Designing a minibinder against a sulfite reductase subunit

The target is the dissimilatory-type sulfite reductase gamma subunit from Lawsonia intracellularis.

Target sequence: MAEVIYKGKNFEVDEDGFLLNFENWGPEWVDYVKESEGISEVTDAHRKIIEFLQDYYKKNGIAPMVRIISKNTGYKLKEIYEFFPSGPGKGACRMAGLPKPTGCV

Starting binder sequence: QSPRDSMRRFEREARRKLREALRDRGVSDEDMDEADDEFDNLFRYLRREVESIERRVRGKSRREIERLVDALKNQATEQIDDMMEEIFERMRRQ

Here is the predicted structure of the unmutated complex.
């Protein structure tokens, strides 16, 4: 367990930088991950994917694979990787405040 | 049966069905190899997710573990169907 301090807020994270307590998820966390991933702007496309990820995880208890993200959001796989260069796991799931998915999501 | 055994059994049956469906449609050896590679990557991920579920829900009910494993199987089925459709669509364009 480690801590990230960003703009005066503390976030408890796992060894890979994933948020441990979803109750602490919010705009500051999104902004922190945006900066750490080198994403220039969090757009409506990013938010749509994040919202889908959160809703899916809440309902199913597991994160969706990228093809499921693509089907339900309407974005092509190529576009999802453009929005999140580190991919749906380290990029999208982390920004969404979900636990680290195992393997290559 | 254990979550790992359940997923391993599902994997064997899913691979058999995939190969049979592709062979019945006359897909090339190259497309068959691509399908096998994608399948292997998918199930390497799913096996790791089963292990993660077992760690995350340690001490929770067996029903909850089974529900999460079933959600993984549903994801796998959807991805396999999408993979097959992409291959069949390529064949139609030729």
């Amino acid at each position: 367990m480690a801590e990230v301090i960003y703009k005066g807020k503390n976030f408890e994270v796992d060894e890979d930088g994933f948020l441990l307590n979803f109750e602490n998820w919010g705009p500051e966390w999104v902004d922190y991950v945006k900066e750490s991933e080198g994403i220039s702007e969090v757009t409506d496309a990013h938010r749509k994917i994040i919202e889908f990820l959160q809703d899916y995880y809440k309902k199913n208890g597991i994160a969706p694979m990228v093809r499921i993200i693509s089907k339900n959001t309407g974005y092509k796989l190529k576009e999802i990787y453009e929005f999140f260069p580190s991919g749906p796991g380290k990029g999208a799931c982390r920004m969404a405040g979900l636990p680290k998915p195992t393997g290559c999501v | 049966q254990s979550p790992r055994d359940s997923m391993r059994r599902f994997e064997r049956e899913a691979r058999r069905k995939l190969r049979e469906a592709l062979r019945d449609r006359g897909v090339s050896d190259e497309d068959m190899d691509e399908a096998d590679d994608e399948f292997d990557n998918l199930f390497r991920y799913l096996r790791r997710e089963v292990e993660s579920i077992e760690r995350r829900v340690r001490g929770k009910s067996r029903r909850e573990i089974e529900r999460l494993v079933d959600a993984l199987k549903n994801q796998a089925t959807e991805q396999i169907d999408d993979m097959m459709e992409e291959i069949f669509e390529r064949m139609r364009r030729q």

All structures and outcomes here are computed predictions rather than measurements, and real binding may differ.

1. Q: The starting binder is the first working design. What happens on swapping its Glu49 to Leu, in helix 2? A: The predicted effect is negative. Glu49 hydrogen-bonds to the target's Thr102, including its backbone, which a leucine side chain cannot do. That may explain the loss, but the variant cannot be placed reliably on the target, so its contacts are unknown.

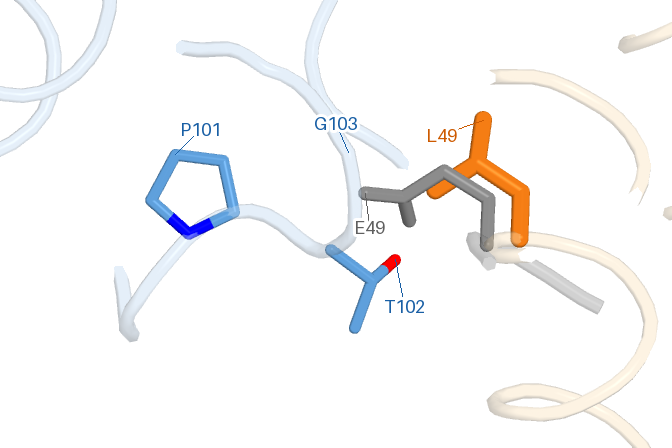
Binder Glu49 to Leu, with the old side chain gray, the new one orange, and target Pro101, Thr102 and Gly103 blue. Each close-up shows one of several predicted models, with close polar atoms joined by dashes; the description keeps to bonds found in a majority of the models.

2. Q: What comes of changing binder Gln75 to Ser, in helix 3? A: The prediction is about level, and the working design keeps glutamine. Gln75 hydrogen-bonds to target Tyr56 and the backbone of Ala63 and Met65, and lies against Tyr56, Ile62, Pro64, Met65 and Ile68. The serine variant's placement is uncertain, so contacts cannot explain why shortening this side chain changes so little.

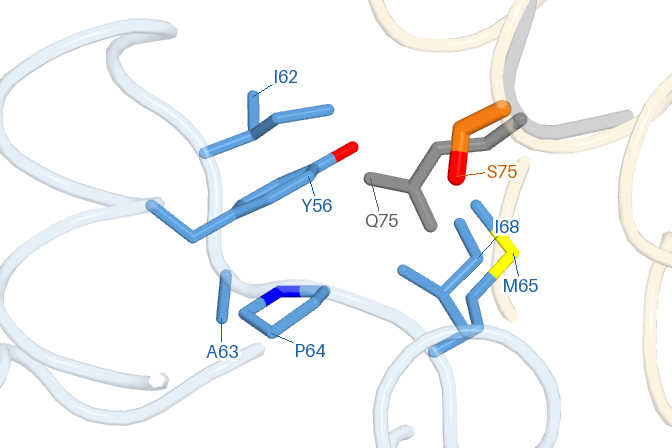
Binder Gln75 to Ser, with target Tyr56, Ile62, Ala63, Pro64, Met65 and Ile68.

3. Q: How does binder Ala71 to Val, in helix 3, fare? A: It brings a predicted gain and joins the working design. Alanine touches only target Ile62, whereas valine reaches Asn60 too. The larger nonpolar group probably covers this patch better, although binder Gln75 gives up its own contact with Ile62.

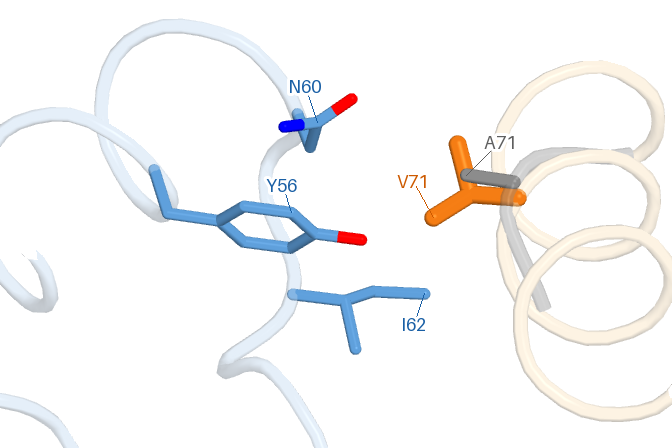
Binder Ala71 to Val, beside target Tyr56, Asn60 and Ile62.

4. Q: What does swapping binder Asp82 to Ser do in helix 3? A: The predicted gain is large, and serine is carried forward. Aspartate's salt bridge to target Lys71 gives way to a hydrogen bond and packing with target Arg67. Binder Glu78 also loses its bridge to Lys71 but settles against target Ile68, whose backbone gains a hydrogen bond from binder Gln79. A small, neutral side chain may let the helix sit more favorably here.

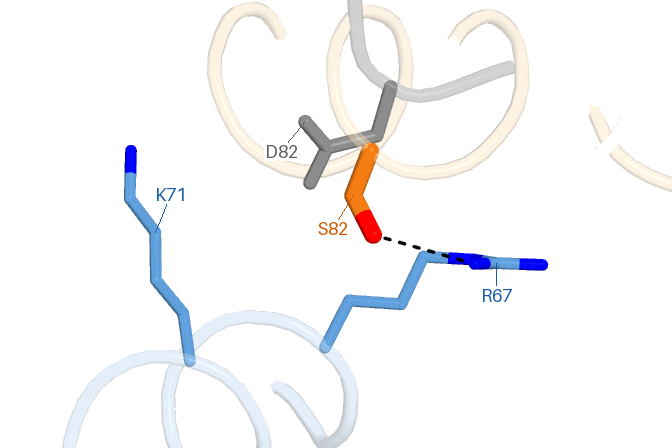
Binder Asp82 to Ser, with target Arg67 and Lys71.

5. Q: What follows from binder Glu38 to Asp, in helix 2? A: A large predicted loss follows. Glutamate forms a salt bridge with target Arg67, while aspartate holds no lasting contact. The charge is the same, so the shorter reach is the likely cause. Binder Gln79 also loses its hydrogen bonds to the target backbone at Arg67 and Ile68.

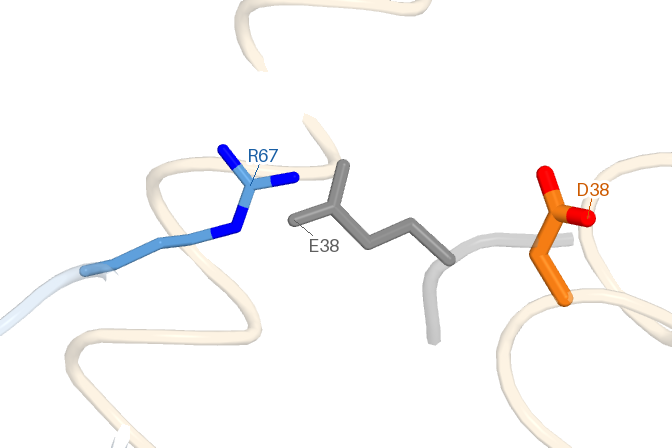
Binder Glu38 to Asp, with target Arg67.

6. Q: In helix 3, what is the effect of binder Leu68 to His? A: The predicted effect is strongly negative. Leucine rests on target Ile62, but histidine meets Gly61 instead. A more polar ring seems a poor replacement in this pairing of hydrophobic side chains.

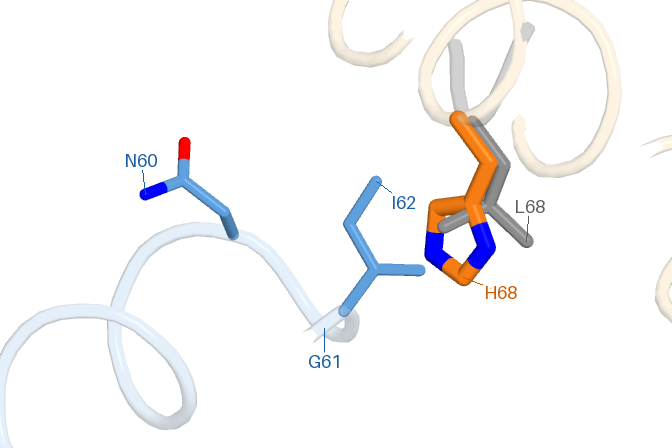
Binder Leu68 to His, near target Asn60, Gly61 and Ile62.

7. Q: How does the design respond to binder Glu86 to Ile, in helix 3? A: It suffers a large predicted loss. The salt bridge to target Arg67 disappears, and isoleucine only grazes that residue. New contacts from binder Ser52 to target Thr102 and binder Leu68 to target Gly61 apparently cannot replace the charge pairing.

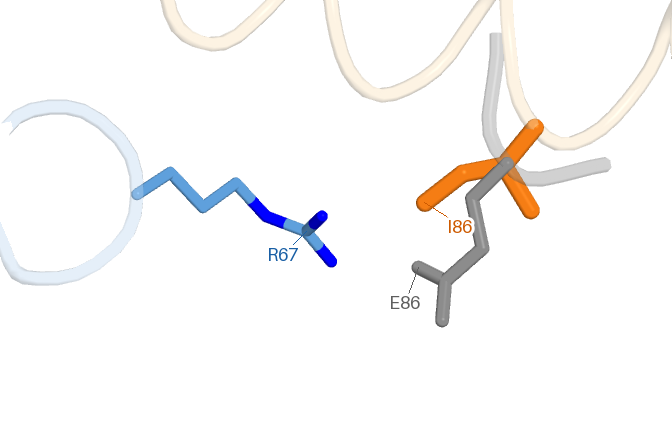
Binder Glu86 to Ile, with target Arg67.

8. Q: What results from binder Leu68 to Ile, in helix 3? A: The result is a large predicted loss. Leucine's packing against target Ile62 dwindles to a faint touch. Both side chains are hydrophobic and equal in size, which suggests that shape matters: isoleucine branches nearer the backbone.

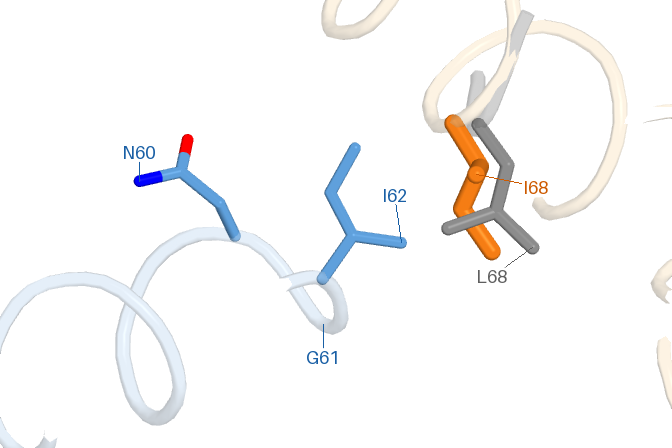
Binder Leu68 to Ile, beside target Asn60, Gly61 and Ile62.

9. Q: And binder Leu68 to Arg, at the same site? A: This step has a strongly negative predicted effect. Arginine still lies against target Ile62, so contact alone is not enough. Placing a charge beside that nonpolar residue may be costly, and binder Glu49 also loses its hydrogen bond to the backbone of target Thr102.

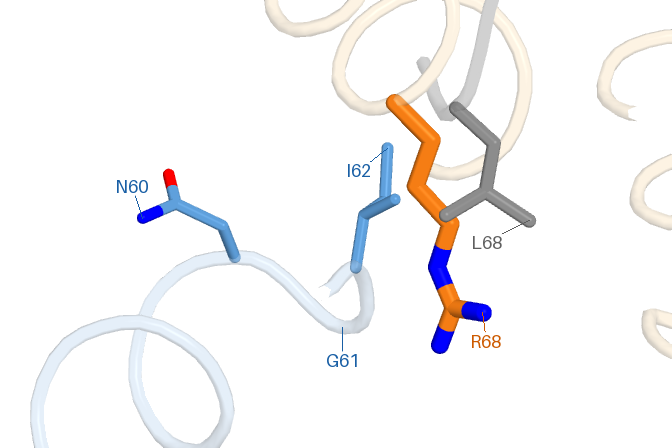
Binder Leu68 to Arg, with target Asn60, Gly61 and Ile62.

10. Q: What happens with binder Gln75 to Pro, in helix 3? A: The predicted loss is large. Proline cannot supply glutamine's hydrogen bonds to target Tyr56 and the backbone of Ala63 and Met65, and it tends to kink helices. Since serine is roughly neutral in step 2, helix disruption is a plausible cause, though there is no dependable model of this complex to confirm it.

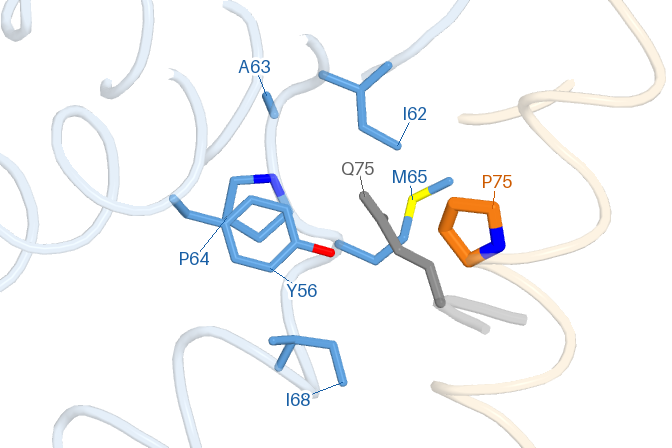
Binder Gln75 to Pro, among target Tyr56, Ile62, Ala63, Pro64, Met65 and Ile68.

11. Q: How does binder Glu38 to Ile, in helix 2, turn out? A: Its predicted effect is strongly negative. Uncharged isoleucine cannot keep the salt bridge to target Arg67, probably the main cost, and finds no stable contact in exchange. Binder Gln79 also loses its hydrogen bond to the backbone of target Ile68.

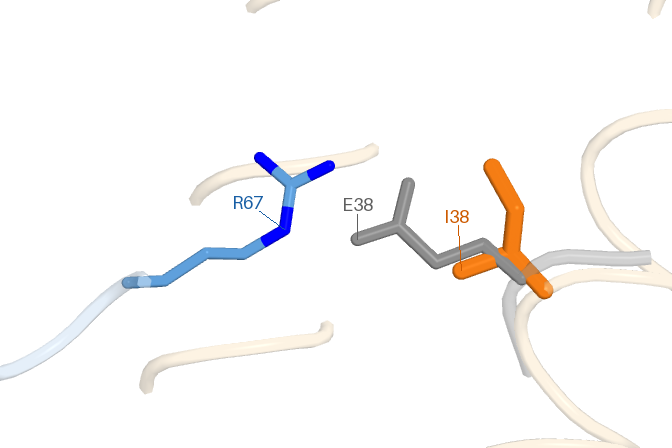
Binder Glu38 to Ile, shown with target Arg67.

12. Q: What about swapping the binder's own Arg67 to Asn, in helix 3? A: This gives a predicted loss. The arginine donates a hydrogen bond to the backbone of target Asn60. Asparagine can donate such bonds too, but it makes no consistent target contact, presumably because it is too short.

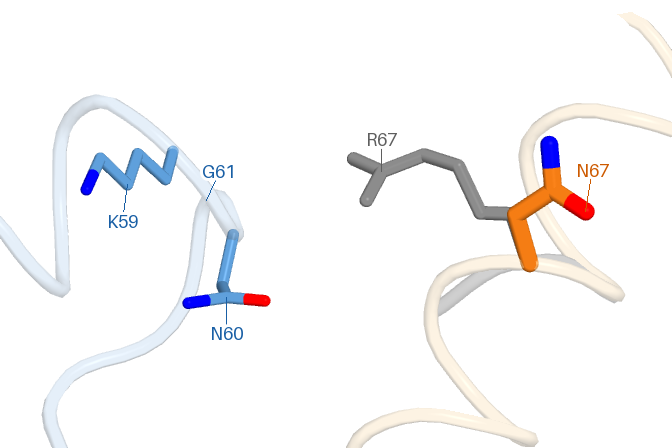
Binder Arg67 to Asn, with target Lys59, Asn60 and Gly61.

13. Q: What does binder Leu72 to Ala do in helix 3? A: The predicted effect is negative. Leucine sits against target Ile62, which alanine scarcely reaches. Binder Leu68 also shifts from Ile62 to target Gly61, and binder Glu49 loses its packing and backbone hydrogen bond with target Thr102. Removing bulk here may loosen the wider interface.

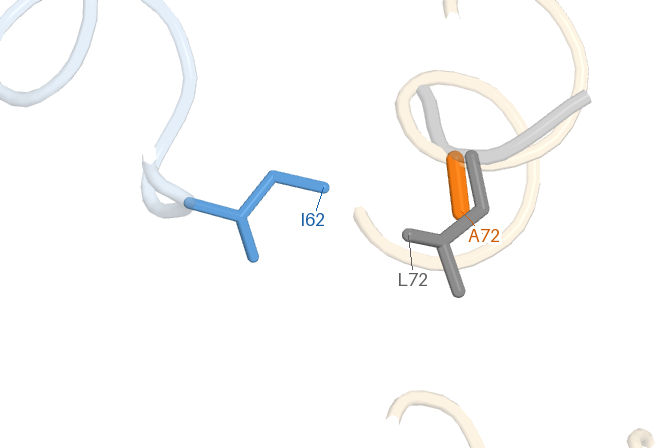
Binder Leu72 to Ala, with target Ile62.

14. Q: How does binder Leu72 to Ile compare with the working design? A: It shows a predicted loss. Contact with target Ile62 survives, but binder Leu46 and Gln75 no longer pack against target Met65, while binder Arg48 picks up target Val105. The different branching may shift how the two helices meet the target.

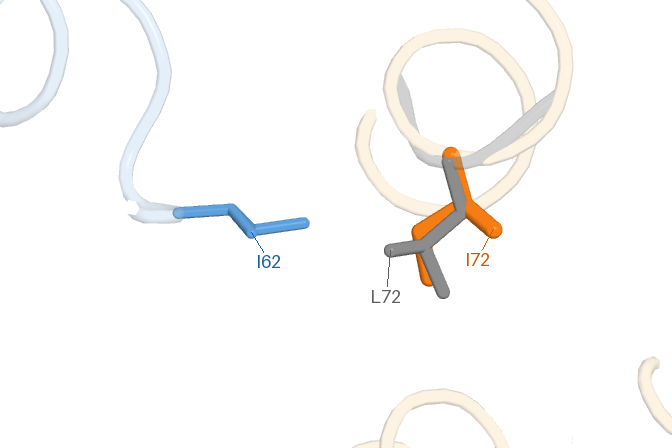
Binder Leu72 to Ile, beside target Ile62.

15. Q: In helix 2, what comes of binder Glu38 to Leu? A: A large loss is predicted. Leucine forfeits the salt bridge to target Arg67 and has no persistent target partner. Binder Ser82 stops packing against that arginine, and binder Gln79 loses its bond to the backbone of target Ile68. Together with aspartate and isoleucine, this suggests that the site needs both charge and length.

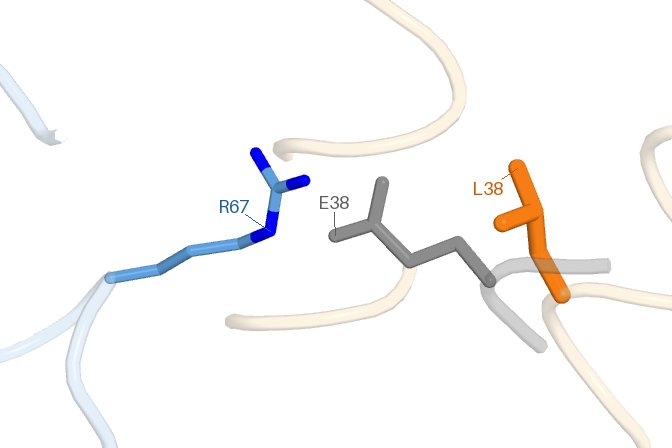
Binder Glu38 to Leu, with target Arg67.

16. Q: What is the outcome of binder Ser82 to Arg, in helix 3? A: The predicted effect is strongly negative, so serine stays. The new arginine lies against target Arg67 and Lys71 but lacks serine's hydrogen bond to the former. Bringing a positive charge up to two others probably adds repulsion.

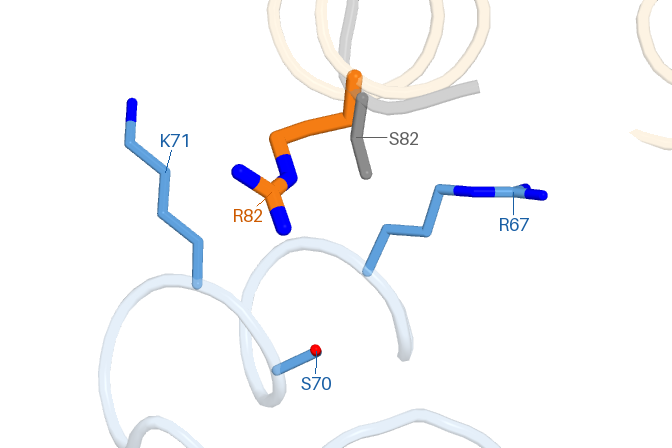
Binder Ser82 to Arg, near target Arg67, Ser70 and Lys71.

17. Q: How does binder Gln79 to Thr, in helix 3, fare? A: The predicted effect is positive, and threonine enters the working design. Glutamine packs against target Met65 and Arg67 and hydrogen-bonds to the target backbone at Arg67 and Ile68, whereas threonine only brushes these residues. The contacts do not explain the gain.

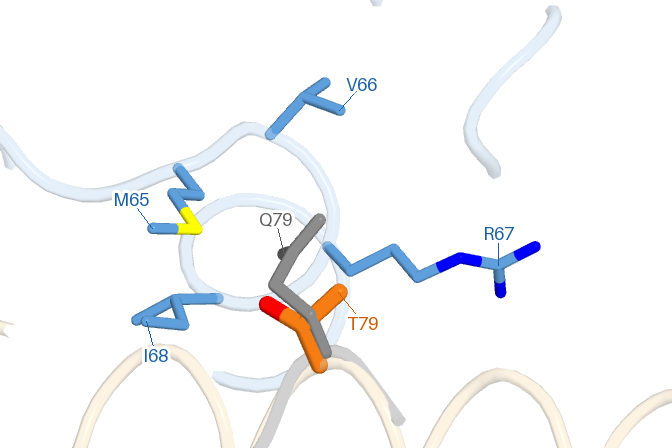
Binder Gln79 to Thr, with target Met65, Val66, Arg67 and Ile68.

The best design overall carries Ala71 to Val, Asp82 to Ser and Gln79 to Thr. It shows a large predicted gain over the start, and its interface is modelled with confidence.

Final binder sequence: QSPRDSMRRFEREARRKLREALRDRGVSDEDMDEADDEFDNLFRYLRREVESIERRVRGKSRREIERLVDVLKNQATETIDSMMEEIFERMRRQ

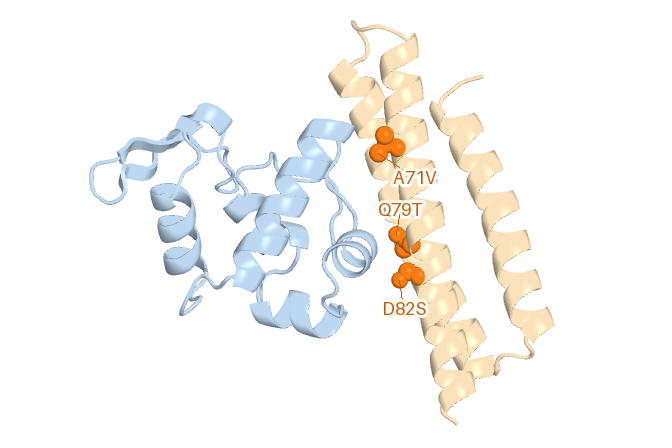
The whole final complex, with the target pale blue, the binder pale orange, and side chains that differ from the start as orange spheres.

Around the target's Arg67, the predictions favor long acidic side chains at binder positions 38 and 86, where glutamates form salt bridges, and a small hydrogen-bonding serine at 82. Nearby, threonine is preferred to glutamine at binder position 79, despite touching the target less.

Around the target's Ile62, they favor hydrophobic side chains of particular shapes: leucines at binder positions 68 and 72, and valine at 71. The binder's long Arg67 adds a hydrogen bond to the backbone of target Asn60. Binder Leu42, Tyr45 and Leu46 cover target Met65, though no swap tests them, and binder Glu49 offers a polar partner to target Thr102. Binder Gln75 bonds to target Tyr56 and the nearby backbone, although serine does about as well in the starting design.

The predictions argue against replacing the glutamates at binder positions 38, 49 and 86 with hydrophobic residues, shortening the side chains at 38, 67 or 72, and trading leucine for isoleucine at 68 or 72. They also disfavor histidine or arginine at 68, proline at 75, and arginine at 82, where the target is already positively charged.